Engineer: The site on this target, an MGMT family protein from a Bryobacteraceae bacterium, mixes greasy helix residues (alanines, an isoleucine, a cysteine) with glutamates, arginines and exposed loop backbone. How does one binder surface satisfy both the oily part and the charged, polar part? The binder is a nanobody, and both chains are numbered sequentially as shown.

Target: MKLEEFRAIVRCIERGQVMTYAQVAAAAGYPTGARQVVWSLKACPPDVPWHRVVGKGLEVRLSGLPGLEQITRLELEGWRVRGRKLVRLEEESQSQLKAPRTTRRKNAAKTW

Starting nanobody: QVQLQESGGGLVQPGGSLRLSCAASGRISGPYMDSWFRQAPGKEREFVAVANFGGGKAFYADSVQGRFTVSRDDAKNTVYLQMNSLKPEDTAVYYCAIIEITRYAQLTLYWGQGTQVTVSA

This is the structural model for those sequences.
């Protein structure tokens, strides 16, 4: 199994997007390889946006300082983390019992 | 539920070109990623290409870099793999997959059935 293929998938995740470990594995053609995706991201080059890969249910699975770093990076990219779970600010506003400040998400243009 | 169907495979001489299509039968909401992989008889599945159509990034296996290109036609709900300068070692069944990349709590992966590409003199 080639761990660099998982890293290639992860490099394609844009700012403001996330994938789950299982989704990355499946996208690389190894649908049972979620554990191997975890391994591929532990010592990956610094240009691989490992912080954009989360657990099922959009949960931050990393603990300690790496978990804090992941949460921090995701929040800078337009996510809100409530407990350990990611929520988009726009979705929070739509279902909101409170009215937090809404930050417009910068839309990525589709390219061809 | 979306189903994918690959097409456009066939027999081609070395140096030739083919364009594979990956047509989706349903709607795909939001940004998504397309990946291609291939499997030759008796060999392991091999990664070919991945593209994120929300942000314009693409990555290719070293063996196809510079010869293969992924593209999309949103109106037709179809993704393409353009394969140029084909070599006998490109002979395989080619598969596509589509993953929605920003949906909550659901793994939304769609897989094709494969299309045969044969490159021989």
């Amino acid at each position: 199994m080639k761990l660099e293929e998982f890293r290639a998938i992860v490099r394609c995740i844009e700012r403001g997007q996330v994938m789950t470990y299982a989704q990355v594995a499946a996208a690389a053609g190894y649908p049972t390889g979620a554990r191997q995706v975890v391994w591929s991201l532990k010592a990956c080059p610094p240009d691989v946006p490992w912080h954009r890969v989360v657990g099922k249910g959009l949960e931050v699975r990393l603990s300690g300082l790496p978990g804090l770093e992941q949460i921090t990076r995701l929040e800078l990219e337009g996510w809100r983390v409530r407990g350990r779970k990611l929520v988009r600010l726009e979705e929070e506003s739509q279902s909101q019992l409170k009215a937090p400040r809404t930050t417009r998400r910068k839309n990525a243009a589709k390219t061809w | 539920q979306v189903q994918l169907q690959e097409s456009g495979g066939g027999l081609v001489q070395p140096g030739g070109s083919l364009r594979l299509s990956c047509a989706a039968s349903g709607r795909i909401s939001g940004p998504y990623m397309d990946s291609w992989f291939r499997q030759a008889p008796g060999k392991e599945r091999e990664f070919v290409a991945v593209a994120n159509f929300g942000g314009g990034k693409a990555f290719y296996a070293d063996s196809v870099q510079g010869r293969f290109t992924v593209s999309r036609d949103d109106a037709k709900n179809t993704v393409y793999l353009q394969m140029n300068s084909l070599k006998p070692e490109d002979t395989a069944v080619y598969y596509c997959a589509i993953i929605e990349i920003t949906r909550y709590a659901q793994l939304t992966l769609y897989w094709g059935q494969g299309t045969q590409v044969t490159v021989s003199a």

Analyst: By matching each patch with its own chemistry. Structures and binding effects here are all computed, and none is measured. In the starting model, binder M33 (CDR1) rests against target C12, I13 and M19, while V50 and F59 (CDR2) cover the same helix. Binder K57 forms a salt bridge with target E14. In CDR3, I99 meets A27, Y104 meets L58 and E91, and L107 meets Q23.

Engineer: Take F53W first, in CDR2. It swaps one aromatic side chain for a larger one. What happens?

Analyst: Predicted binding is essentially unchanged, so the incumbent stays. F53 lies against target W112 in the starting model; W53 has no lasting target contact, and the binder's placement shifts. Losing that contact costs little, which suggests that the W112 contact contributes little.

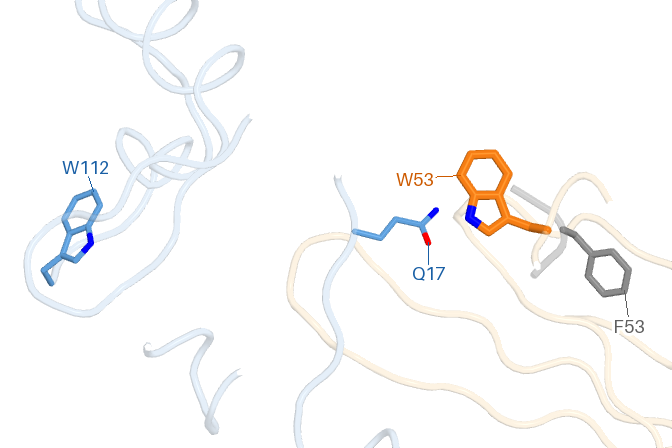
F53W in close-up, with the old side chain gray, the new one orange, and target residues Q17 and W112 blue. These views use one predicted model apiece and draw its polar contacts as dashes; some don't hold up in repeat predictions, and the text doesn't count them.

Engineer: What about M33V+F53M? One mutation shortens a CDR1 side chain, and the other replaces the CDR2 aromatic with a flexible one.

Analyst: Predicted binding is reduced, and the incumbent stays. M33 covers C12, I13 and M19, and F53 touches W112, but the variant has no reliably modelled pose in which to read the replacements. Valine's smaller size may leave the M33 patch less well covered, though the pair can't show which mutation does the harm.

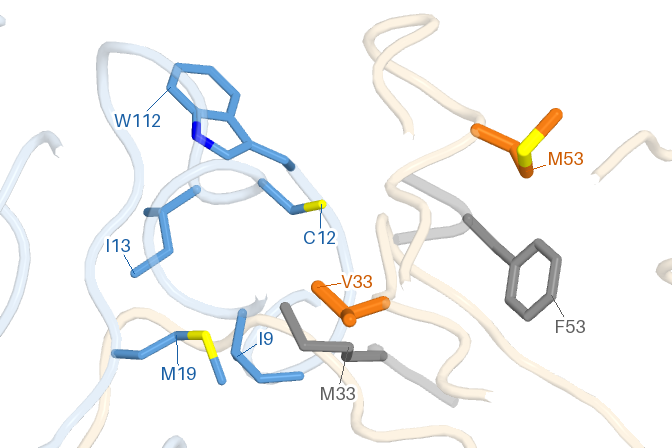
M33V+F53M in close-up, with target residues I9, C12, I13, M19 and W112.

Engineer: And F53K, which puts a positive charge at that CDR2 position?

Analyst: Predicted binding is improved, and F53K joins the incumbent. The contact with W112 gives way to a light touch on target E14, an acidic residue, so opposite charge is a plausible reason. The accounting is mixed, however. The pose shifts, M33 gains I9, N52 loses its hydrogen bond to the backbone of C12, and K57 loses its salt bridge with E14.

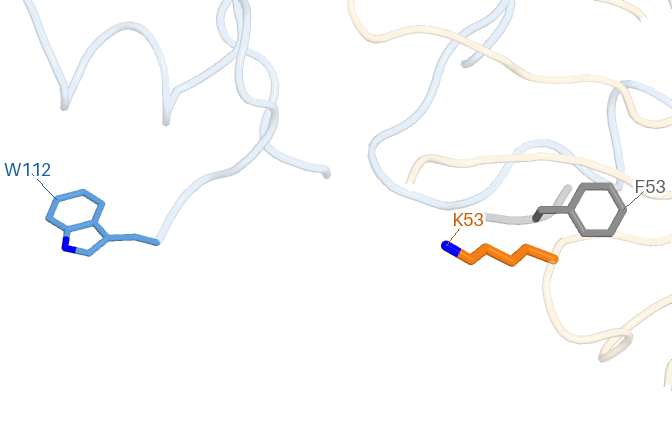
F53K in close-up, with target residue W112.

Engineer: Now CDR3: R103Y+L107Y, two tyrosines replacing an arginine and a leucine.

Analyst: Predicted binding is greatly reduced, so neither mutation is kept. In the incumbent, R103 only grazes target R88, while L107 sits against Q23. The variant's pose is too uncertain to say what either tyrosine touches. Tyrosine's bulk at 107 may be a poor fit, but the loss of R103's charge is an equally open explanation.

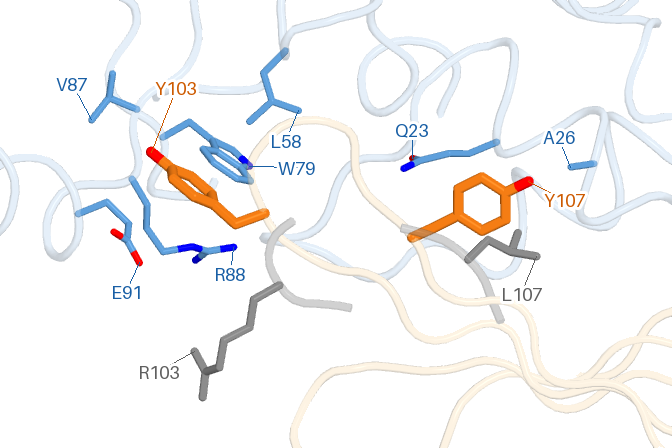
R103Y+L107Y in close-up, with target residues Q23, A26, L58, W79, V87, R88 and E91.

Engineer: Try V50E+R103D, which places an acid in CDR2 and another in CDR3.

Analyst: This one is greatly reduced in predicted binding, and the incumbent is untouched. V50 lies on A8, I9 and C12, a largely nonpolar patch where a charged glutamate is likely to be unwelcome. R103D also reverses a charge, so the blame can't be divided, and no dependable pose shows new contacts.

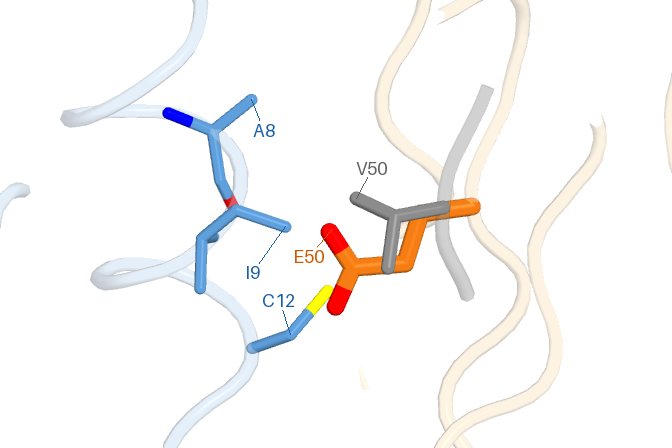
V50E in close-up, laid onto the earlier design's pose, with target residues A8, I9 and C12.

Engineer: A51L is a single mutation beside V50. Does a larger nonpolar side chain change anything?

Analyst: Yes, predicted binding is reduced, and A51 remains. Both alanine and leucine make only slight contact with target C12, so the listed contacts don't explain the loss. The added size is the obvious suspect, but that is only an inference.

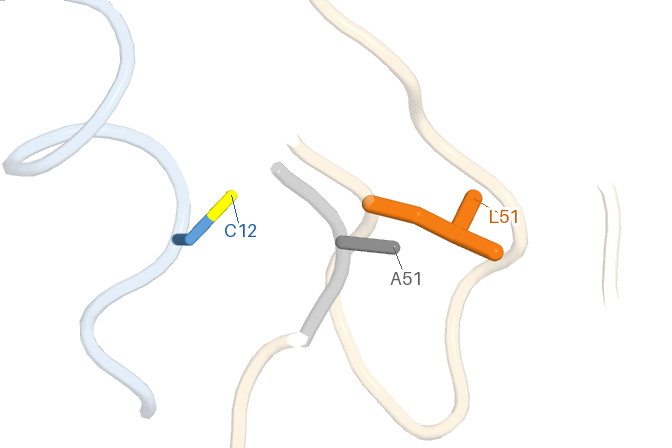
A51L in close-up, with target residue C12.

Engineer: Then A51V+L107R: a smaller enlargement at 51, and a positive charge in CDR3.

Analyst: Predicted binding is greatly reduced, and both mutations are dropped. A51 barely meets C12, whereas L107 has real contact with Q23. Arginine is charged and much longer than leucine, which may not suit this spot. A51V could contribute too, and the model gives no trustworthy placement for either new side chain.

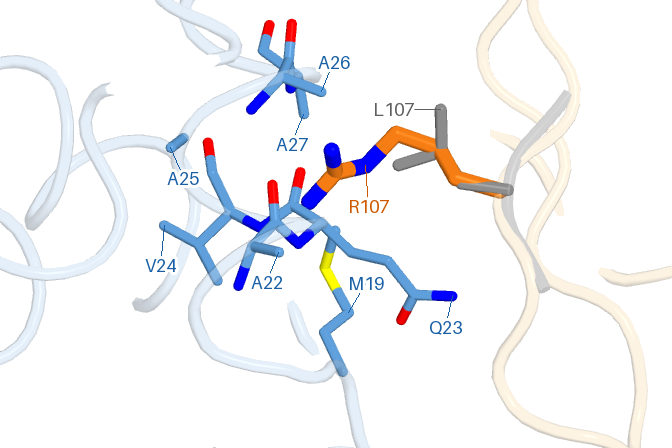
L107R in close-up, laid onto the earlier design's pose, with target residues M19, A22, Q23, V24, A25, A26 and A27.

Engineer: F59L+R103L puts leucine at one CDR2 and one CDR3 position. How does it fare?

Analyst: Predicted binding is greatly reduced, so F59 and R103 both stay. F59 spreads over A8, R11 and C12, and leucine offers a smaller, non-aromatic surface there. R103 touches R88 only lightly, but its charge goes as well. Either change could matter, and the variant's interface isn't modelled confidently.

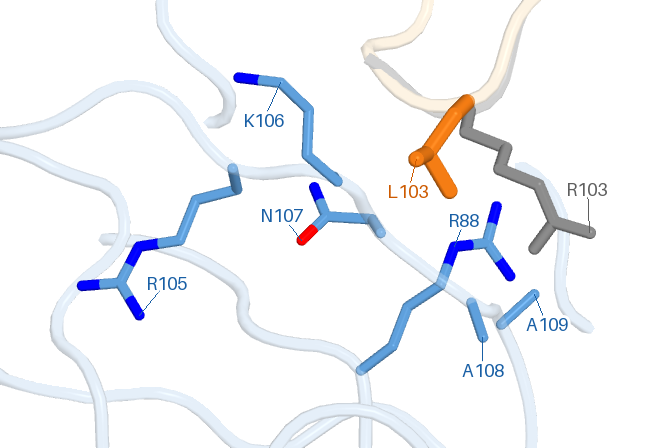
R103L in close-up, laid onto the earlier design's pose, with target residues R88, R105, K106, N107, A108 and A109.

Engineer: N52Q+A105S lengthens a CDR2 amide and adds a hydroxyl in CDR3. What is the result?

Analyst: Predicted binding is greatly improved, and both mutations enter the incumbent. N52 contacts C12 and hydrogen-bonds to E14; Q52 keeps C12 and hydrogen-bonds to the backbone of R11 instead. At 105, the binder's backbone hydrogen bond to Q23 survives, and S105 adds contact with L58. R103 also gains a backbone hydrogen bond to R88. Extra polar reach may help, but the two mutations aren't separated.

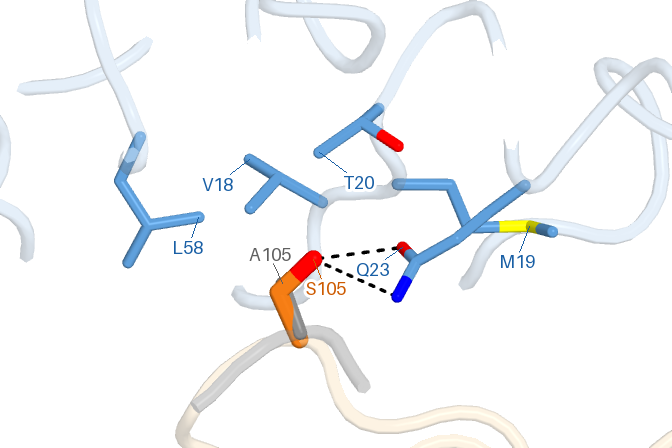
A105S in close-up, with target residues V18, M19, T20, Q23 and L58.

Engineer: P31S+L107M pairs a small polar residue in CDR1 with a flexible nonpolar one in CDR3.

Analyst: Predicted binding is improved, and both mutations are carried forward. P31 rests on Q17; S31 keeps that contact and adds a hydrogen bond to E14, a sensible polar match. M107 still meets Q23 but gives up L107's contact with M19. The new hydrogen bond is the clearer gain, though the pair leaves each share unknown.

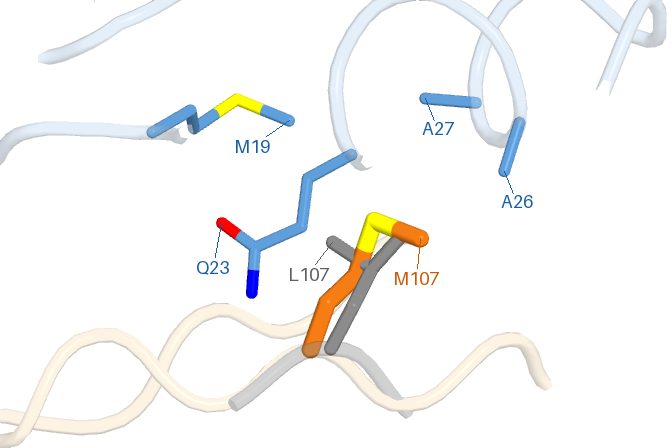
L107M in close-up, with target residues M19, Q23, A26 and A27.

Engineer: With K53 and M107 now in the incumbent, what does K53F+M107L do?

Analyst: Predicted binding is greatly reduced, so K53 and M107 stay. K53 now packs against E14 and forms a salt bridge with it; F53 merely brushes E14, and the pose moves. Losing that charge pairing is the likeliest reason, since L107 keeps the contact with Q23. Still, M107L isn't tested alone.

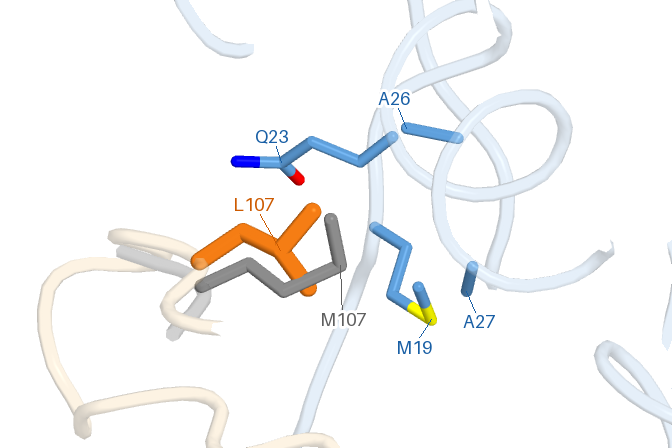
M107L in close-up, with target residues M19, Q23, A26 and A27.

Engineer: I101R+L109P adds a charge and a proline to CDR3.

Analyst: Predicted binding is greatly reduced, and the incumbent holds. I101 lies against M19 and makes a backbone hydrogen bond to Q17, while L109 just reaches A26. A charged arginine seems a poor replacement beside nonpolar M19. Proline restricts the backbone, so it may be harmful as well; with no confident pose, the two can't be told apart.

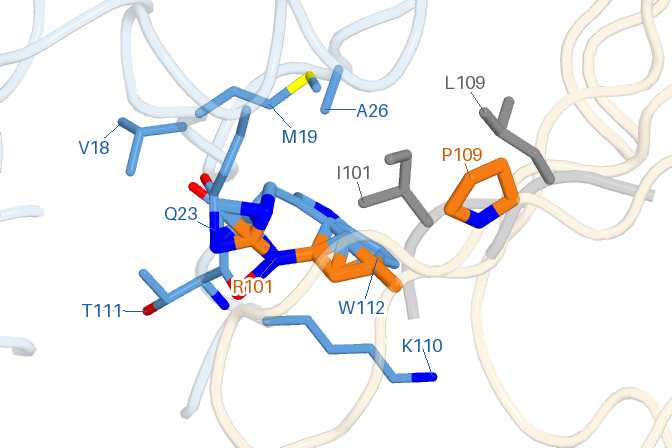
I101R+L109P in close-up, with target residues V18, M19, Q23, A26, K110, T111 and W112.

Engineer: Next is Q106E+L109F, an acid and an aromatic close together in CDR3.

Analyst: Predicted binding is about unchanged, so neither mutation is adopted. E106 touches Q23 as lightly as Q106 does. F109 gains solid contact with A26 and A27, where L109 only grazes A26, and M107 also reaches A26. The contacts don't explain why this extra coverage brings no gain.

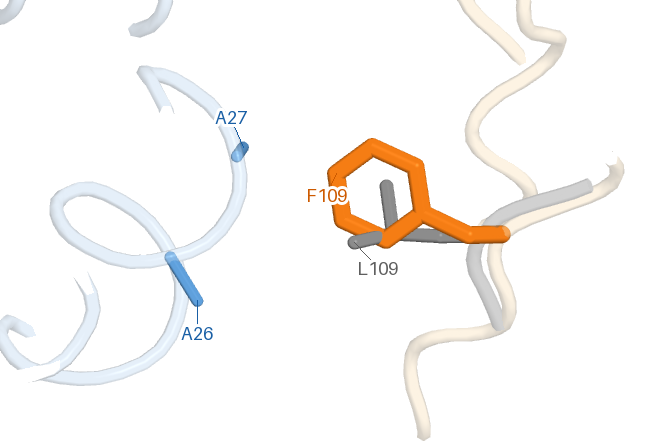
L109F in close-up, with target residues A26 and A27.

Engineer: Y32R+A51L combines a positive charge in CDR1 with leucine at 51.

Analyst: Predicted binding is greatly reduced, and Y32 and A51 remain. Y32 lightly touches E14, but R32 finds no stable partner, despite its opposite charge. L51 contacts C12 no more than A51 does. Elsewhere, S31 loses E14, M33 loses I9, and Q52 loses the R11 backbone, while F37 gains G29. A51L is harmful alone in an earlier background, so it may account for part of the drop.

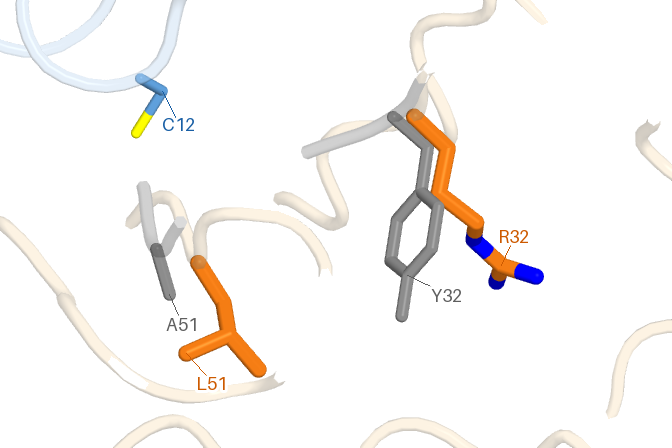
Y32R+A51L in close-up, with target residue C12.

Engineer: And T102L+Y104S, which trades polar for greasy at one CDR3 position and removes an aromatic at another?

Analyst: Predicted binding stays about unchanged, and the incumbent stands. T102's backbone hydrogen bond to Q17 becomes a faint touch, and S104 loses Y104's contact with E91. F37 gains G29. These CDR3 contacts therefore look less critical than their number suggests, at least when both change together.

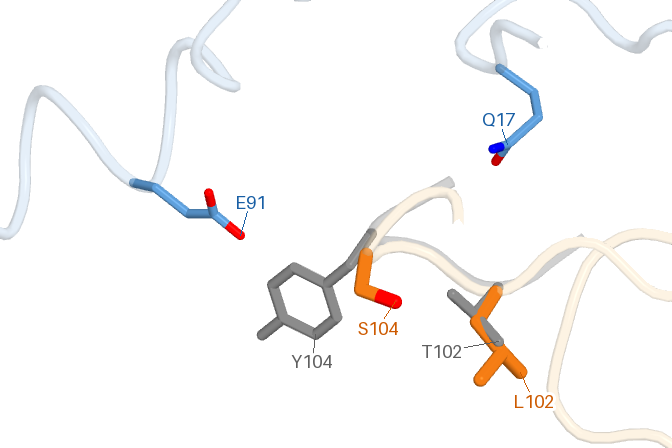
T102L+Y104S in close-up, with target residues Q17 and E91.

Engineer: What does F59L+I101P do?

Analyst: Predicted binding is greatly reduced, and neither mutation is kept. F59 covers A8, R11 and C12; I101 covers M19 and hydrogen-bonds to Q17 through its backbone. Leucine removes the aromatic surface, and proline can't donate a backbone hydrogen bond, so both are plausible causes. The pose is too uncertain to separate them.

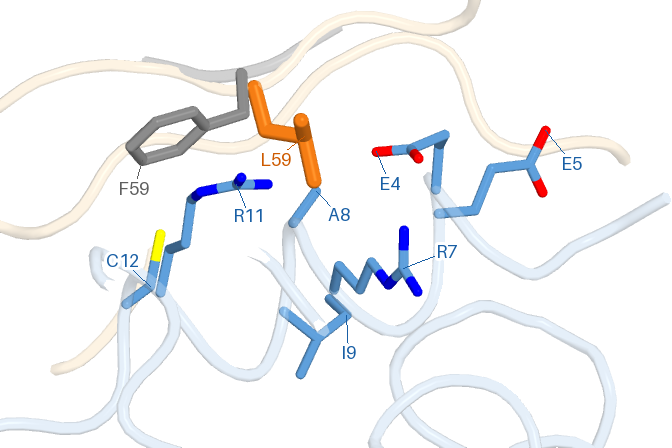
F59L in close-up, laid onto the earlier design's pose, with target residues E4, E5, R7, A8, I9, R11 and C12.

Engineer: Which design stands at the end?

Analyst: The incumbent carrying P31S, N52Q, F53K, A105S and L107M. Its predicted binding is greatly improved over the start, and its interface is modelled confidently.

Final nanobody: QVQLQESGGGLVQPGGSLRLSCAASGRISGSYMDSWFRQAPGKEREFVAVAQKGGGKAFYADSVQGRFTVSRDDAKNTVYLQMNSLKPEDTAVYYCAIIEITRYSQMTLYWGQGTQVTVSA

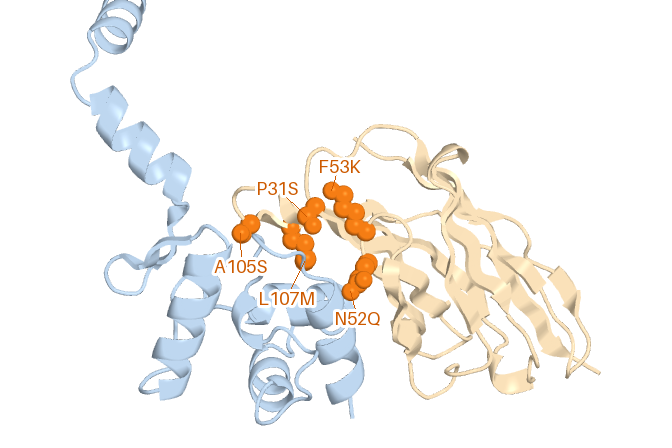
The whole final complex, with the target pale blue, the binder pale orange, and side chains that differ from the start shown as orange spheres.

Engineer: So what does this target want from a binder?

Analyst: The predictions favor a nonpolar CDR2 and CDR1 surface over the A8, I9 and C12 helix: M33, V50 and the aromatic F59, with small A51 beside them. Around E14, they favor K53's positive charge and S31's polar group. Q52 reaches the R11 backbone, and S105 adds a hydrogen bond to the backbone of V18.

In CDR3, I101 suits M19, and a flexible nonpolar residue suits 107, near Q23. R103 sits by E90 and E91 in the final model, forming salt bridges; every variant replacing it fares much worse, though always with a second mutation. Positions 102, 104, 106 and 109 look more tolerant, but proline at 109 appears only in a failing pair.

The predictions advise against enlarging A51, the one such warning backed by a single mutation. With less certainty, because partners change too, they also disfavor acid at 50, leucine at 59, arginine or proline at 101, and tyrosine or arginine at 107. Whether the final design binds at all remains unknown.